# A nanobody against an anti-sigma factor antagonist

The starting design was a 112-residue nanobody set against a largely helical face of an anti-sigma factor antagonist from the Terrabacteria group. All structures and binding outcomes described here were computed, not measured.

Target sequence: MNSSIRVIEPSGLFDSTQAPKFCHDIEQLLNNKVVTIVVDFKDVTFMDSSGLGALVQSLKITRATGVKLLLCSFNDQLKMLFELTGMDQVFEIFSGREELEQKIDPFSPNSD

Starting nanobody: EVQLVESGGGLVQAGGSLRLSCVASGIEFYSNVHAWYRQPPGNERDWVATIILFFTVYADSVKGRFTVSRDNAKNTLYLQMNSLEPEDTATYYCWDAFFDIWGQGTLVTVSS

Predicted starting complex, target first:
Amino acid sequence: MNSSIRVIEPSGLFDSTQAPKFCHDIEQLLNNKVVTIVVDFKDVTFMDSSGLGALVQSLKITRATGVKLLLCSFNDQLKMLFELTGMDQVFEIFSGREELEQKIDPFSPNSD
Amino acid sequence: EVQLVESGGGLVQAGGSLRLSCVASGIEFYSNVHAWYRQPPGNERDWVATIILFFTVYADSVKGRFTVSRDNAKNTLYLQMNSLEPEDTATYYCWDAFFDIWGQGTLVTVSS
């Protein structure tokens, strides 16, 4: 049983200047038979409507192909944006990489 | 001063349809992010649907039955509600992300 997890780590302003590259990166990963894509927002300081739109587009595409799209490491601005738009009810969001990895890798070899 | 005014609510039998409108007054309607929420009697306000740029996203409870749309030339947000169920009974509110404001609400009552 193979699992392929890929991580994208955007940084700075997740807005119209980054949205096309992000969508392209998602498409490239989907062409390589990934099972799960993780977007780690630890270095993102701000997201606007264009960034949010890119995530929604990516969610629709990943769902259509059976690939999971997981988000993590939101700052307070991202948390508020997702809550107010209802997107916290649509995306799977984790506090950080450690929590996410525990949830998606049950084959962890750690003793406890 | 910006205000949002919902209209189109009323009494309808289960299986029926309604179209709600939300009109911005006081300014032109330029936001790229809008949402519909609803508050069932005696309950908390629940997210219904969001339009982000040209993308629409729906709560699972309304997928396939509700459609959100926006006409920026008319400063109007719409919610087309089909196949209504008694559980859809609520006061419906629109929300504008740019001004972070809510309308006063329009009551929808669905009888069995």
């Amino acid at each position: 049983m193979n699992s392929s997890i890929r991580v994208i780590e955007p940084s700075g302003l997740f807005d119209s200047t980054q949205a096309p590259k992000f969508c392209h990166d998602i498409e490239q990963l989907l062409n390589n038979k990934v099972v799960t894509i993780v977007v780690d927002f630890k270095d993102v300081t701000f997201m606007d409507s264009s960034g949010l739109g890119a995530l929604v587009q990516s969610l629709k595409i990943t769902r259509a192909t059976g690939v999971k799209l997981l988000l993590c490491s939101f700052n307070d601005q991202l948390k508020m944006l997702f809550e107010l738009t209802g997107m916290d009810q649509v995306f799977e969001i984790f506090s950080g990489r450690e929590e996410l990895e525990q949830k998606i890798d049950p084959f962890s070899p750690n003793s406890d | 001063e910006v205000q949002l005014v919902e209209s189109g609510g009323g009494l309808v039998q289960a299986g029926g349809s309604l179209r709600l409108s939300c009109v911005a007054s006081g300014i032109e309607f330029y936001s790229n992010v809008h949402a519909w929420y609803r508050q069932p009697p005696g309950n908390e306000r629940d997210w219904v649907a969001t339009i982000i740029l040209f993308f629409t996203v729906y709560a699972d409870s309304v997928k396939g039955r509700f459609t959100v749309s926006r006409d920026n030339a008319k400063n109007t947000l719409y919610l087309q509600m089909n196949s209504l169920e008694p559980e859809d009974t609520a006061t419906y509110y629109c929300w504008d992300a740019f001004f972070d404001i809510w309308g006063q609400g329009t009551l929808v009552t669905v009888s069995s």

Numbering runs sequentially along each chain and follows no antibody scheme. The binder's CDR2 loop covered a hydrophobic patch, with Ile52, Phe55 and Val57 lying over target Leu52, Val56, Met87 and Val90. Binder Trp47 and Trp95 packed around target Thr85, while binder Tyr37, Trp47 and Thr50 hydrogen-bonded to the target backbone between Glu83 and Thr85.

## 1. F55S and V57M

Binder Phe55 had rested on target Gly53, Val56 and Gln57, and binder Val57 on target Val56, Met87 and Val90. In the prediction, F55S with V57M seemed to hurt binding badly. The variant had no reliable pose. Serine probably gave up nonpolar packing, though the longer methionine may also have fitted poorly.

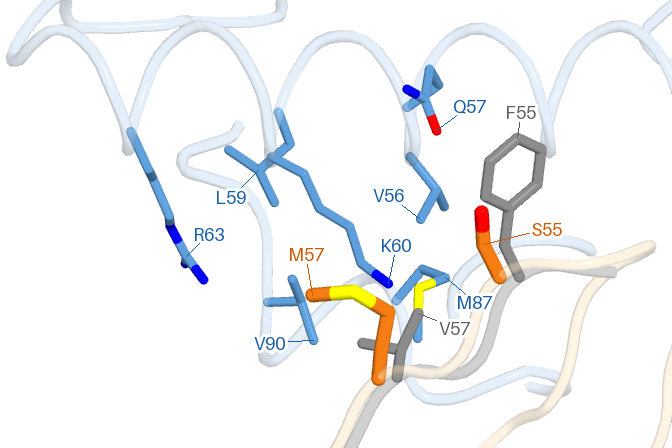
F55S and V57M near target Val56, Gln57, Met87 and Val90, with old side chains gray, new ones orange and target residues blue. In every panel, a dashed line is a polar contact in that particular model; the description keeps to bonds found in a majority of the models.

## 2. H34M and V57T

Binder His34, in CDR1, had made no lasting target contact, whereas Val57 sat on the hydrophobic patch. With H34M and V57T made, binding was predicted to be far poorer, and the binder could not be placed with confidence. Threonine has valine's shape but trades a methyl for a hydroxyl, which may have been costly to bury.

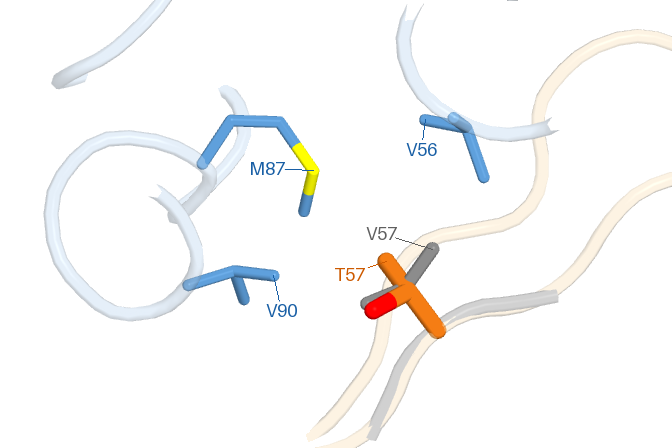
V57T, overlaid on the earlier pose, with target Val56, Met87 and Val90.

## 3. T50D and L53I

Binder Thr50 had hydrogen-bonded to the backbone of target Thr85, and binder Leu53 had grazed target Ser49 and Ser50. When introduced together, T50D and L53I severely impaired modelled binding. No dependable pose emerged. Charged aspartate cannot donate a hydrogen bond as threonine does, a plausible cause, although its effect was not isolated.

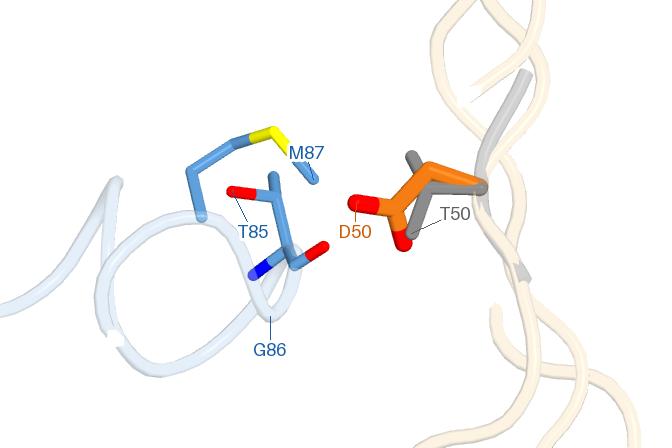
T50D, overlaid on the earlier pose, with target Thr85, Gly86 and Met87.

## 4. I52L

Binder Ile52 had packed against target Leu52 and Met87. For I52L alone, binding was expected to fall steeply, and the arrangement of the complex became uncertain. Since the two side chains are isomers, the site apparently depended on shape, including isoleucine's branch next to the backbone.

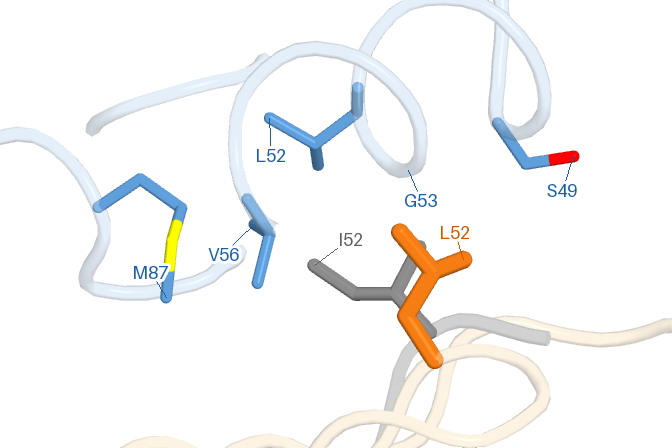
I52L among target Leu52, Gly53, Val56 and Met87.

## 5. T50R and V57Y

Binder Thr50 had held the backbone of target Thr85, while binder Val57 met target Val56, Met87 and Val90. Against the running best, still the starting design, T50R with V57Y greatly lowered predicted affinity. No trustworthy pose remained. Both replacements were much larger and may have crowded closely fitted surfaces.

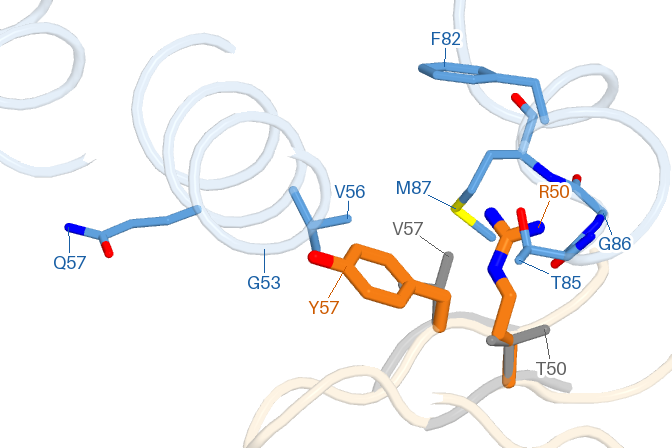
T50R and V57Y, overlaid on the earlier pose, with target Val56, Phe82, Thr85 and Met87.

## 6. F29I and F99G

Neither Phe29 in the binder's CDR1 nor Phe99 in its CDR3 had touched the target consistently. F29I with F99G seemed to help computed binding, and the variant became the running best.

The new residues also made no steady contact, but the pose shifted. Binder Phe98 gained packing against target Asp48 and Ser49, and binder Phe55 reached target Val90. Binder Tyr37 lost its hydrogen bond to target Glu83, and binder Trp47 left target Met87 and Val90. The benefit was probably indirect, perhaps through glycine freeing the neighboring Phe98, but neither substitution was tested alone.

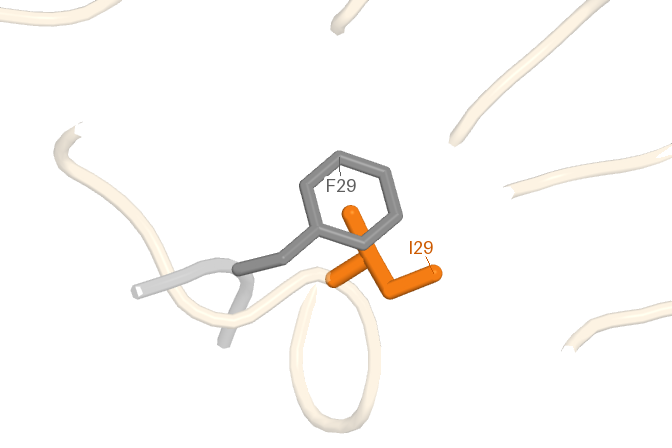
F29I in superposed binders, with no target residue near enough to draw.

## 7. F55L

Binder Phe55 now lay against target Val56, Met87 and Val90. With F55L made, binding was expected to be better, and the substitution was carried forward. Leucine kept the same partners, and binder Phe54 gained contact with target Val56. The smaller aliphatic side chain may have let the loop settle more closely.

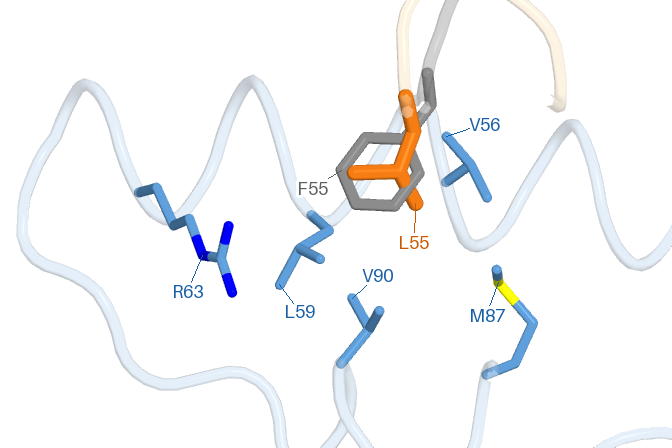
F55L beside target Val56, Leu59, Met87 and Val90.

## 8. N32V and T50G

Binder Asn32 had brushed target Ser49. Binder Thr50, besides its hydrogen bond, now packed against target Thr85 and Met87. Once introduced, N32V and T50G sharply impaired predicted binding, leaving no well-defined pose. Glycine offers neither a hydroxyl nor a methyl, which probably mattered, though valine may have contributed.

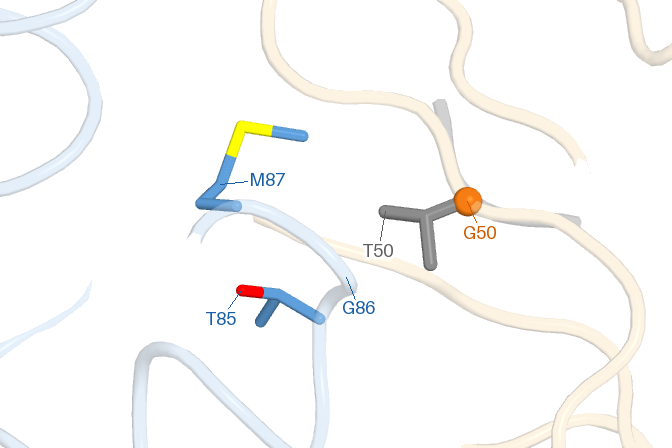
T50G beside target Thr85, Gly86 and Met87.

## 9. L55F and V57T

Binder Leu55 and Val57 had shared target Met87 and Val90, with the leucine also on target Val56. For L55F with V57T, binding was expected to fall. Both new residues kept those partners, and binder Val33 gained contact with target Ser49. Undoing the favorable leucine probably explained some of the loss, and a hydroxyl on the nonpolar patch may have added to it.

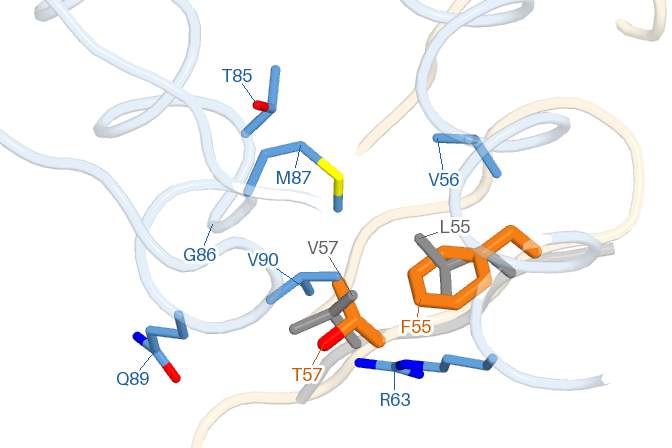
L55F and V57T near target Val56, Met87 and Val90.

## 10. V57A

Binder Val57 had pressed against target Met87 and Val90. With the running best as the baseline, V57A lowered predicted affinity. Alanine only just reached the same residues, suggesting that valine's two methyl groups filled useful space.

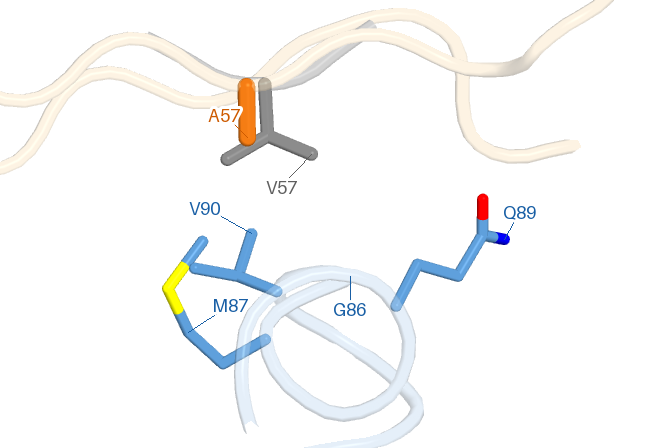
V57A facing target Gly86, Met87, Gln89 and Val90.

## 11. I52T and F54E

Binder Ile52 had contacted target Leu52, Val56 and Met87, and binder Phe54 had covered target Val56, Gln57 and Lys60. I52T with F54E seemed to hurt modelled binding severely, and no credible pose was found. Any attraction between glutamate and target Lys60 apparently could not offset the loss of nonpolar surface.

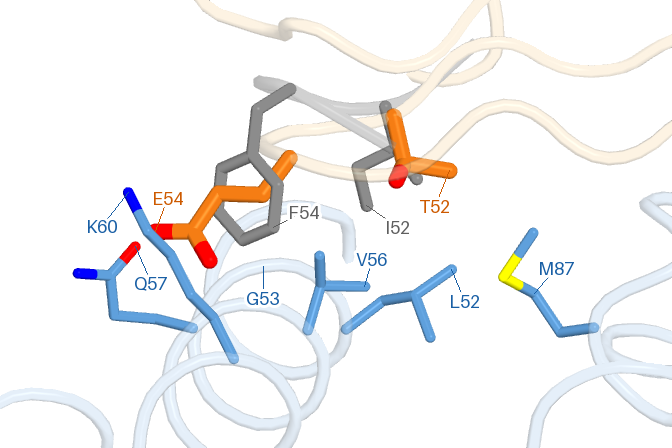
I52T and F54E, overlaid on the earlier pose, with target Leu52, Val56, Lys60 and Met87.

## 12. Y30A

Binder Tyr30 had no persistent partner on the target. With Y30A made, binding was predicted to be comparable, and the running best kept its tyrosine. Alanine likewise made no steady contact, so the ring appeared to contribute little.

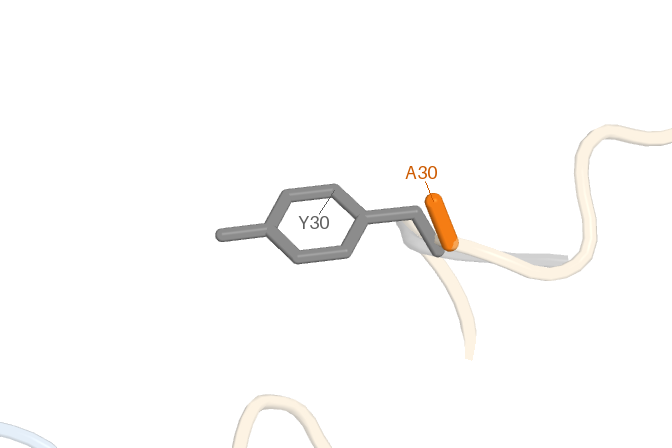
Y30A, with no target residue near enough to draw.

## 13. I52V and V57S

Binder Ile52 and Val57 had together spanned target Leu52, Val56, Met87 and Val90. When introduced, I52V and V57S greatly impaired computed binding. The pose was left unresolved. Shortening both side chains, and making one polar, probably left target Met87 poorly covered.

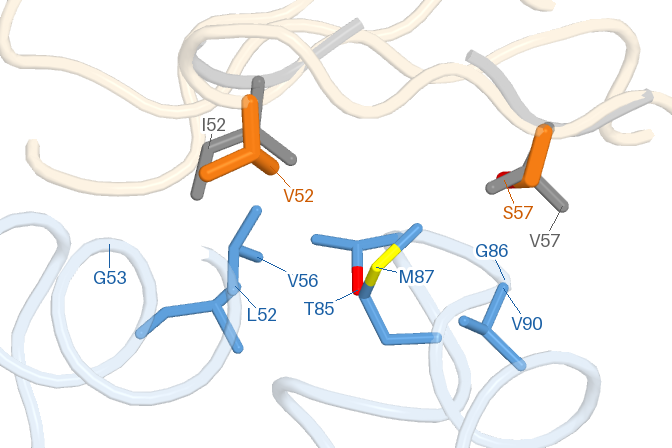
I52V and V57S around target Leu52, Val56, Met87 and Val90.

## 14. N32A and H34M

Binder Asn32 had lightly touched target Ser49, while binder His34 had no stable target contact. For N32A with H34M, binding was expected to rise, and both joined the running best.

Neither new residue engaged the target steadily, but binder Val33, between them, gained packing against target Leu52. A small adjustment of CDR1 may have been responsible, with no way to credit either substitution alone. H34M had also appeared in variant 2, so that loss more likely reflected V57T or the earlier background.

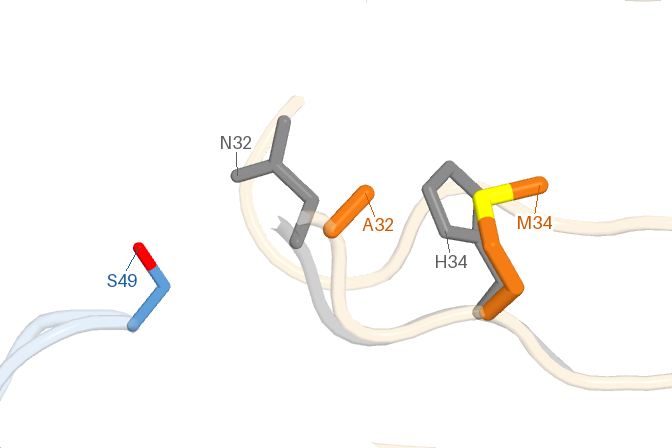
N32A and H34M with target Ser49.

## 15. T50Y and L55M

Binder Thr50 had hydrogen-bonded to target Thr85 and touched target Met87, while binder Leu55 lay on target Val56, Met87 and Val90. Relative to the running best, T50Y with L55M lowered predicted affinity by a wide margin. The binder could not be reliably positioned. Tyrosine was probably too bulky for threonine's place, though methionine's share was unknown.

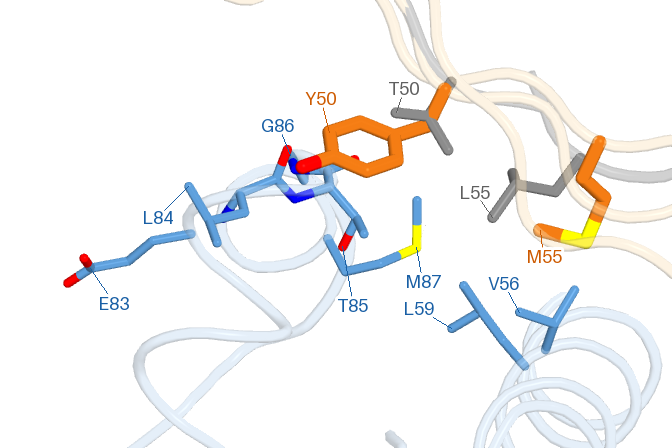
T50Y and L55M, overlaid on the earlier pose, with target Val56, Leu84, Thr85 and Met87.

## 16. F54Q and Y58S

Binder Phe54 had lain across target Val56, Gln57 and Lys60, and binder Tyr58 had skimmed target Gln89. F54Q with Y58S seemed neutral for predicted binding and was not carried forward. Glutamine only grazed target Lys60, serine kept the faint contact with target Gln89, and binder Val57 lost its packing against target Met87. These reduced contacts did not explain the unchanged outcome.

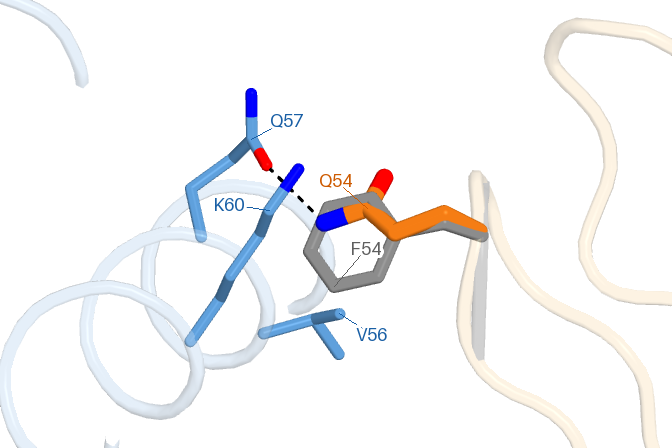
F54Q beside target Val56, Gln57 and Lys60.

## The resulting design

Variant 14 was the best overall. It carried F29I, N32A, H34M, F55L and F99G, and was predicted to bind far better than the starting design, with a confidently modelled interface.

Final nanobody: EVQLVESGGGLVQAGGSLRLSCVASGIEIYSAVMAWYRQPPGNERDWVATIILFLTVYADSVKGRFTVSRDNAKNTLYLQMNSLEPEDTATYYCWDAFGDIWGQGTLVTVSS

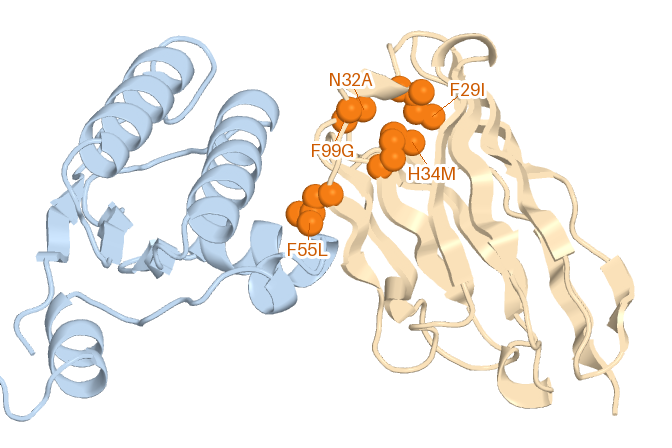
The whole final complex, with the target pale blue, the binder pale orange and side chains that differ from the start as orange spheres.

## What this target wants from a binder

The predictions favored closely fitted aliphatic side chains over target Leu52, Val56, Met87 and Val90. Single substitutions in the binder gave the clearest evidence: isoleucine outperformed leucine at 52, leucine outperformed phenylalanine at 55, and valine outperformed alanine at 57. Binder position 50 appeared to need a small side chain able both to pack and to hydrogen-bond with the backbone of target Thr85. Every variant that replaced its threonine fared far worse, though each carried a second substitution.

Around this core, binder Tyr37, Trp47 and Trp95 met the target stretch from Leu84 to Gln89, and binder Phe98 covered target Asp48, Ser49, Leu52 and Leu81. These aromatic residues were never varied. Binder Tyr30 tolerated alanine, and Phe54 and Tyr58 accepted a pair of neutral polar replacements. Paired changes in CDR1 and CDR3 helped without steady contacts of their own, perhaps by positioning their neighbors.

The predictions argued against charge, added bulk or loss of the side chain at binder position 50, and against polar, undersized or differently shaped side chains on the hydrophobic patch.